Side-chain changes in a minibinder against a ribonuclease P protein

The target is the protein component of ribonuclease P, the enzyme that trims the 5′ ends of precursor tRNAs, from a bacterium of the family Crocinitomicaceae. Its binding site spans a helix rich in charged residues, several strands bearing hydrophobic side chains, and a basic loop.

Target sequence: MNESFGKEYKLCSKKVMATVFEEGKTEKVYPFLLRYLAVDLRTNTRFQIVISVPKRKFKKAVDRNRIKRLIREAVRKKKYIIEEAITEEESQLALFLIYTSSQEESYQKIIDKIEALFLRLVENRA

The binder has 65 residues in three helices and meets the target mainly through the first and third. Its starting sequence is: DYWKEVSFKIMAAIELPDWKRALRMLTALEAELRRNGAKQSVISWVITLKQTARRDVAEDEAAAQ

All structures and binding effects described here are computed, not measured. Each candidate makes one change to the working design, the best design up to that point.

The first candidate is Arg55Lys, in helix 3, where the arginine only grazes target Tyr30 and Thr100. Predicted affinity holds level, and Arg55 stays. The lysine finds no lasting contact, probably at little cost because the arginine does so little.

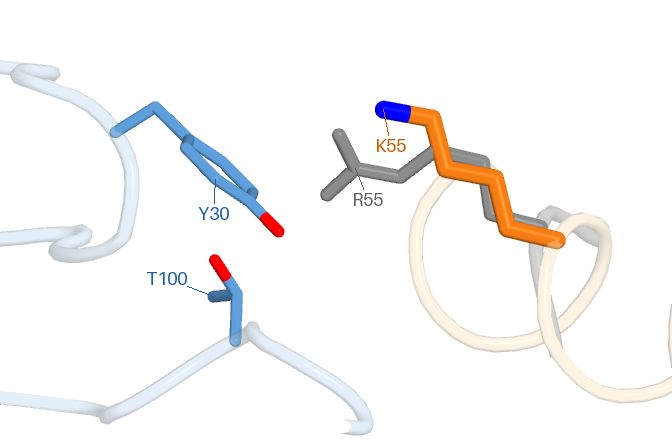
Arg55Lys, with the old side chain in gray, the new one in orange, and target Tyr30 and Thr100 in blue. Dashes in these pictures mark polar contacts in a single prediction; some don't hold up in repeat predictions, and the text doesn't count them.

Thr52Tyr enlarges a helix 3 residue that rests against target Thr100. This candidate outperforms the start in silico and becomes the working design. The tyrosine keeps that contact and also reaches target Leu33, although binder Val42 loses touch with target Glu22. The ring likely covers hydrophobic surface that threonine is too short to reach.

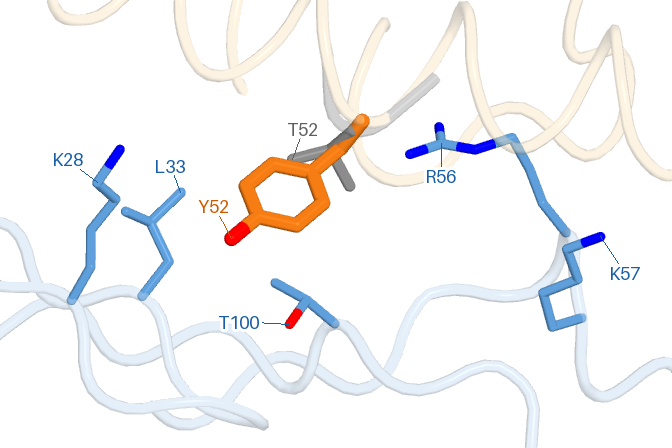
Thr52Tyr with target Lys28, Leu33, Arg56, Lys57 and Thr100.

One helical turn away, Thr48Ile removes the hydroxyl from a residue lying against target Leu33. The change is predicted to leave binding about the same and is not kept. Isoleucine touches the same leucine, apparently doing the same job, while binder Arg55 gains a hydrogen bond to the backbone of target Thr100.

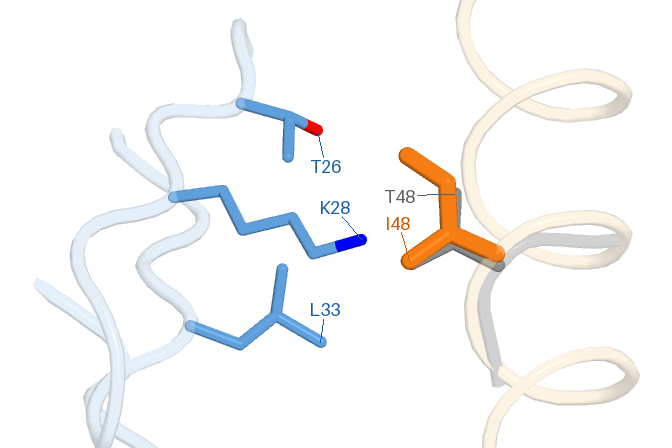
Thr48Ile with target Thr26, Lys28 and Leu33.

Trp45Lys replaces a helix 3 ring that lies across target Thr26, Leu33, Arg35 and Ile98. Predicted affinity falls steeply, so Trp45 stays. The variant cannot be placed reliably on the target. A slender lysine presumably cannot cover this broad patch of the strands, and it would bring positive charge near target Arg35.

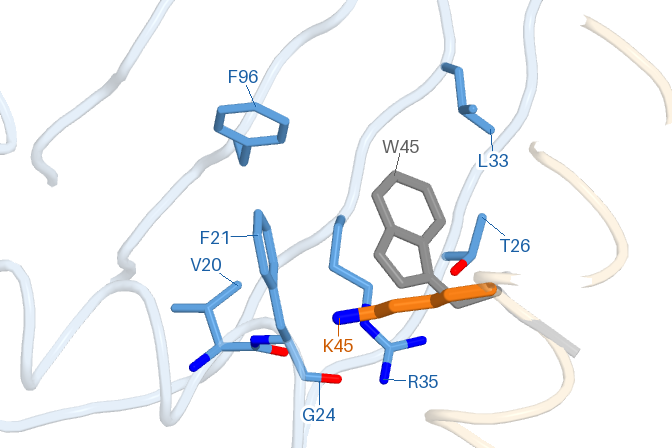
Trp45Lys, laid onto the working design's pose, with target Phe21, Thr26, Leu33, Arg35 and Phe96.

In helix 1, Met11Trp alters a residue nestled among target Met17, Phe21 and Phe96. The candidate roughly ties with the working design in silico, and Met11 is retained. Tryptophan touches target Met17 and Phe96 but trades Phe21 for Val50, and binder Glu59 loses a salt bridge to target Lys57. One set of hydrophobic contacts seems to substitute for another.

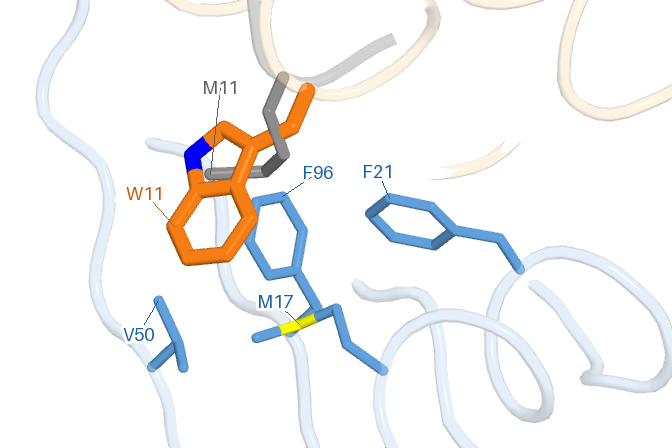
Met11Trp among target Met17, Phe21, Val50 and Phe96.

Ser41Trp lies early in helix 3, where the serine hydrogen-bonds to target Arg35 and the backbone of Gly24. The change is predicted to impair binding severely and is dropped. No dependable binding geometry emerges, perhaps because a wide, rigid ring cannot fit so close to the target's backbone.

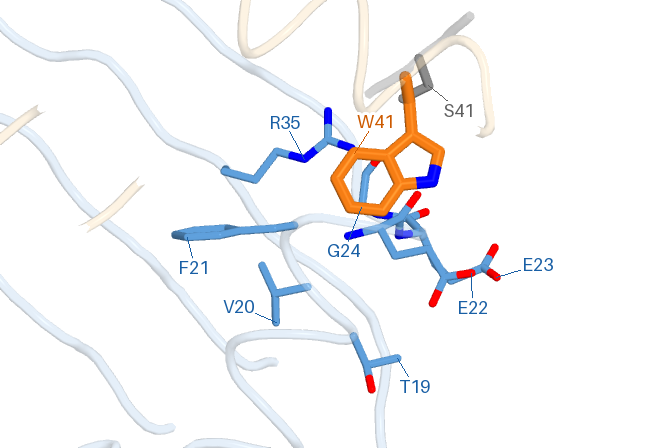
Ser41Trp, laid onto the working design's pose, with target Glu22, Glu23, Gly24 and Arg35.

Ile14Tyr changes a helix 1 residue whose side chain meets target Phe96 and Ile98 and whose backbone hydrogen-bonds to target Arg56. It underperforms in silico, and Ile14 stays. The tyrosine contacts target Ser52, Pro54, Arg56 and Ile98 and bonds to the backbone of Tyr99, but gives up Phe96 and the hydrogen bond to Arg56. Although other contacts form elsewhere, binder Ser7, Met11 and Tyr52 all lose some packing, which suggests that the larger ring unsettles the fit.

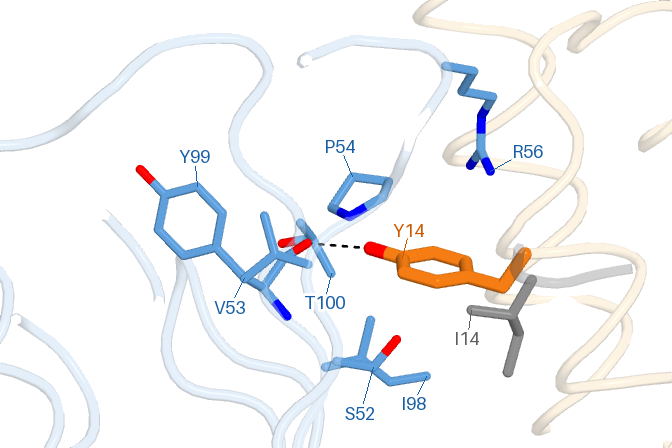
Ile14Tyr with target Ser52, Pro54, Arg56, Ile98 and Tyr99.

Ser7Glu, also in helix 1, replaces a small residue sitting against target Ala18 and Phe21. Predicted affinity falls sharply, and the serine is kept. The variant's position on the target is uncertain, but a long, charged side chain would plausibly be crowded and deprived of water against this nonpolar surface.

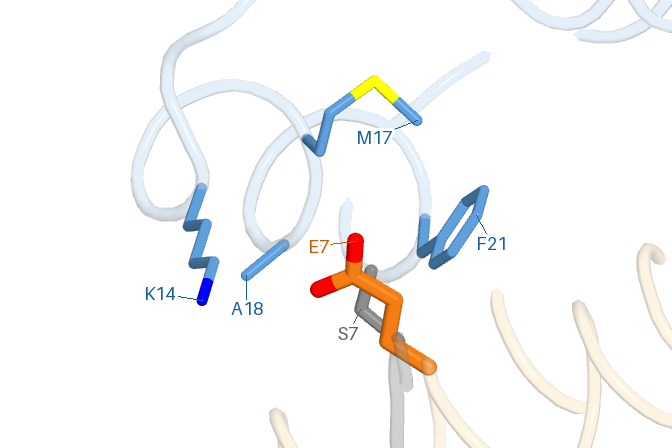
Ser7Glu with target Lys14, Met17, Ala18 and Phe21.

Lys4Leu removes a helix 1 charge that lies alongside target Lys15. Predicted affinity rises, and the change joins Tyr52 in the working design. The leucine leans on target Lys14, and binder Arg55 gains a hydrogen bond to the backbone of target Thr100. Leucine probably relieves repulsion between like charges while suiting the hydrocarbon stem of a target lysine.

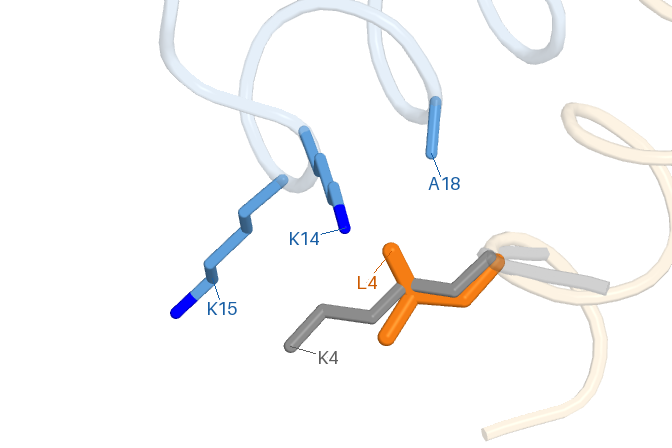
Lys4Leu with target Lys14, Lys15 and Ala18.

Asp56Gln alters a helix 3 residue that forms salt bridges with target Arg56 and Lys57. This candidate underperforms badly in silico and is set aside. No trustworthy model of its complex results. Glutamine is both neutral and longer than aspartate, and either difference could spoil the pairing with the basic loop.

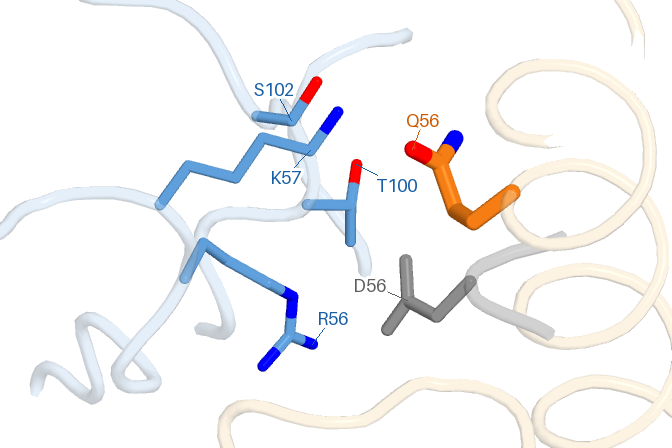
Asp56Gln with target Arg56, Lys57, Thr100 and Ser102.

Leu49Phe enlarges a helix 3 residue in only glancing contact with target Leu33 and Ile98. The change is predicted to impair binding greatly, so Leu49 stays. The variant has no well-defined placement, and the leucine's faint contacts do not explain so large an effect. The ring may crowd the interface or the binder's own core.

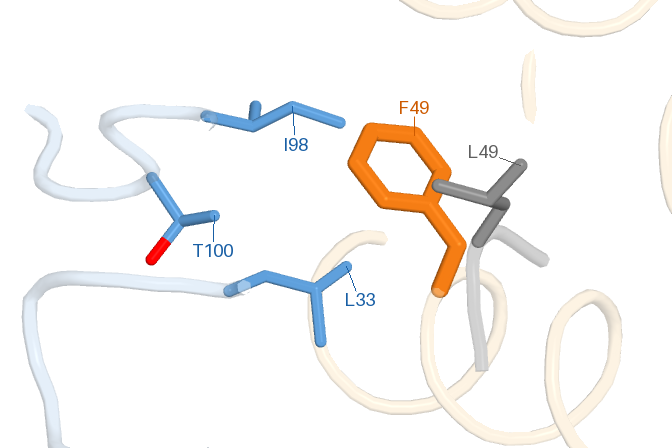
Leu49Phe with target Leu33, Ile98 and Thr100.

Ser41Lys returns to the serine that hydrogen-bonds to target Gly24 and Arg35. Predicted affinity is essentially unchanged, and Ser41 remains. The lysine keeps a bond from its own backbone to Arg35, lies along target Glu23 and bonds to that residue's backbone, while binder Lys39 gains a salt bridge to Glu23. Unlike tryptophan, a flexible chain can apparently find room and make up for the serine's lost bonds.

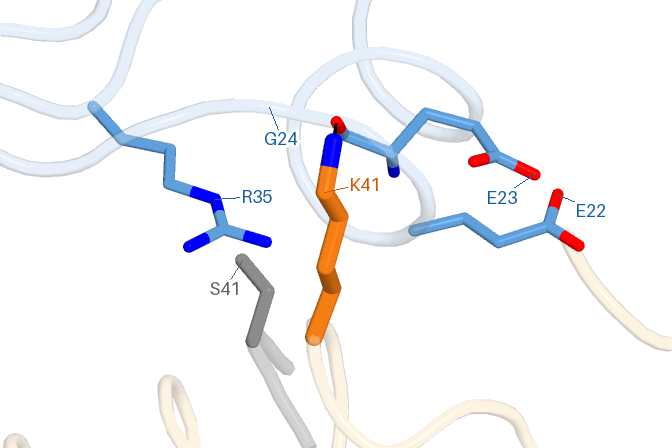
Ser41Lys with target Glu22, Glu23, Gly24 and Arg35.

Glu5Met changes a helix 1 residue with no persistent target contact. The two designs perform alike in silico, and Glu5 stays. Methionine does not engage the target either, which likely explains the indifference.

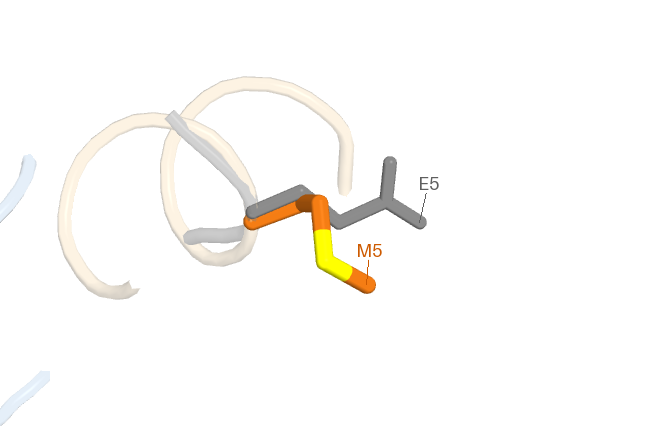
Glu5Met, with no target residue near enough to be drawn.

Asp56Glu lengthens the acidic partner of target Arg56 and Lys57 by one methylene group. Predicted affinity falls a long way, and the aspartate is kept. Glutamate still pairs with Arg56 but loses Lys57, and the side chain of binder Ser41 loses its bonds to target Gly24 and Arg35. Charge alone thus seems insufficient, and the extra length, shared with glutamine, may shift how helix 3 sits.

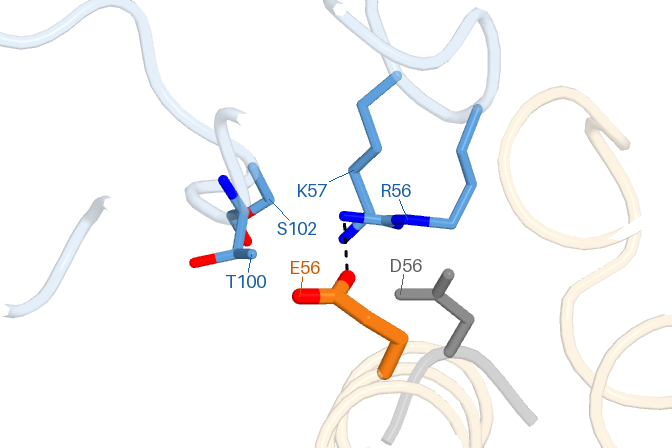
Asp56Glu with target Arg56, Lys57, Thr100 and Ser102.

Near the start of helix 1, Trp3Arg replaces a ring that touches and hydrogen-bonds to target Glu22. The change is predicted to improve binding and enters the working design. Arginine forms a salt bridge with Glu22 and a hydrogen bond with target Thr19. Binder Lys39 also pairs with target Glu23, while binder Ser7 and Trp45 lose some packing. A positive charge likely suits this acidic end of the target helix better than a neutral ring.

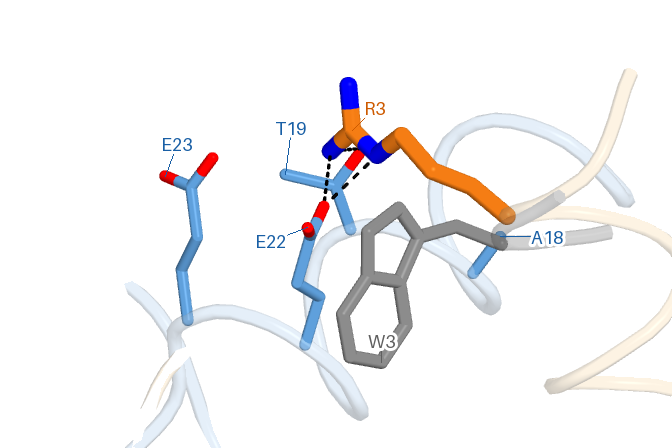
Trp3Arg with target Ala18, Thr19, Glu22 and Glu23.

Gln51Arg adds a charge in helix 3, where the glutamine just brushes target Lys28. Predicted affinity scarcely moves, and Gln51 stays. The arginine sits near the like charge of Lys28, but water at this edge of the interface may soften the repulsion.

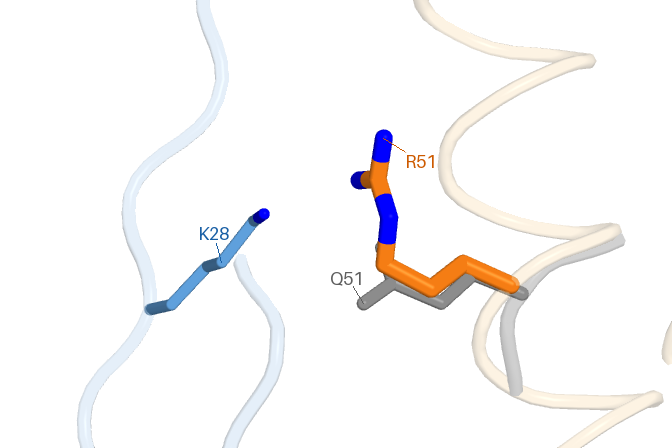
Gln51Arg with target Lys28.

Thr48Ile now recurs in a design carrying Arg3 and Leu4, with the threonine still against target Leu33. Again it matches the working design in silico and is not kept. This time isoleucine also reaches target Thr26 and Lys28, so broader contact need not mean stronger predicted binding.

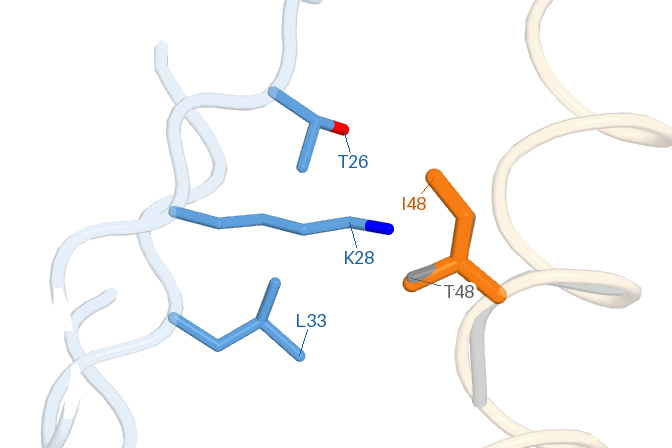
Thr48Ile in the later working design, with target Thr26, Lys28 and Leu33.

Trp19Ser removes a large helix 2 ring that rests on target Arg56. The candidate outperforms the working design in silico and takes its place. Serine hardly reaches that arginine, which now lies against binder Ala22, and target Lys57 forms a salt bridge with binder Asp60 in place of Asp56. Removing the ring may let the basic loop settle more comfortably against the binder.

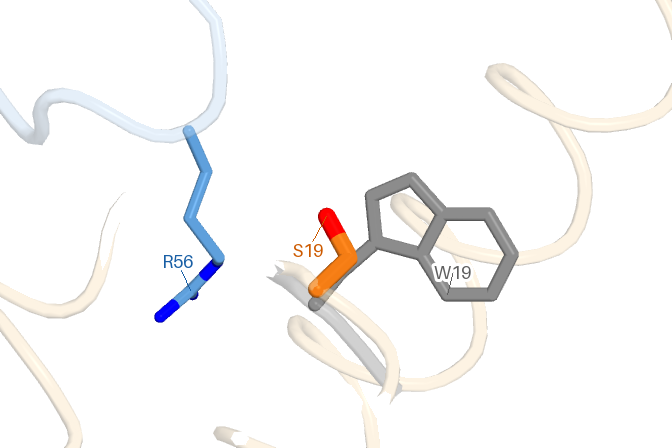
Trp19Ser with target Arg56.

The best design overall is Trp3Arg + Lys4Leu + Trp19Ser + Thr52Tyr. It far outperforms the start in silico, and its interface is modelled with confidence. Its sequence is: DYRLEVSFKIMAAIELPDSKRALRMLTALEAELRRNGAKQSVISWVITLKQYARRDVAEDEAAAQ

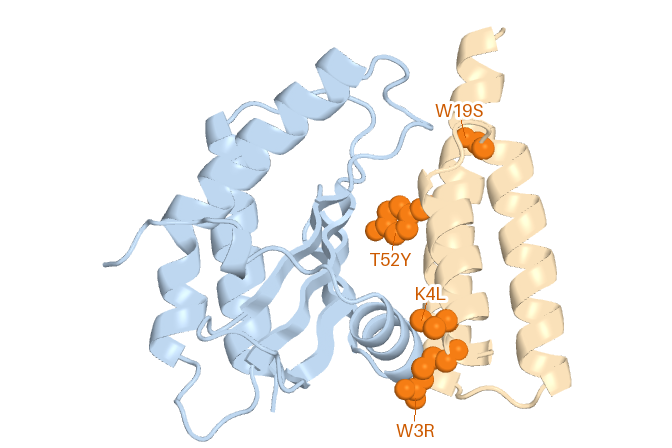
The whole final complex, with the target in pale blue, the binder in pale orange, and the side chains that differ from the start as orange spheres.

For this target, the predictions favor a hydrophobic center flanked by complementary charges. Binder Trp45, Ile14 and Tyr52 cover the strand surface around target Leu33, Phe96 and Ile98, helped by methionine or tryptophan at position 11. Along the target helix, the models prefer arginine at binder position 3, facing the glutamates, and leucine at position 4, facing the lysines. At the basic loop they prefer aspartate at binder position 56, even over glutamate, and a small residue at position 19.

The predictions disfavor lysine in place of binder Trp45, glutamate in place of the small Ser7, and larger aromatic side chains at positions 14, 41 and 49. Position 41 accepts serine or a flexible lysine, and positions 5, 48, 51 and 55 tolerate the changes tried without predicted gain.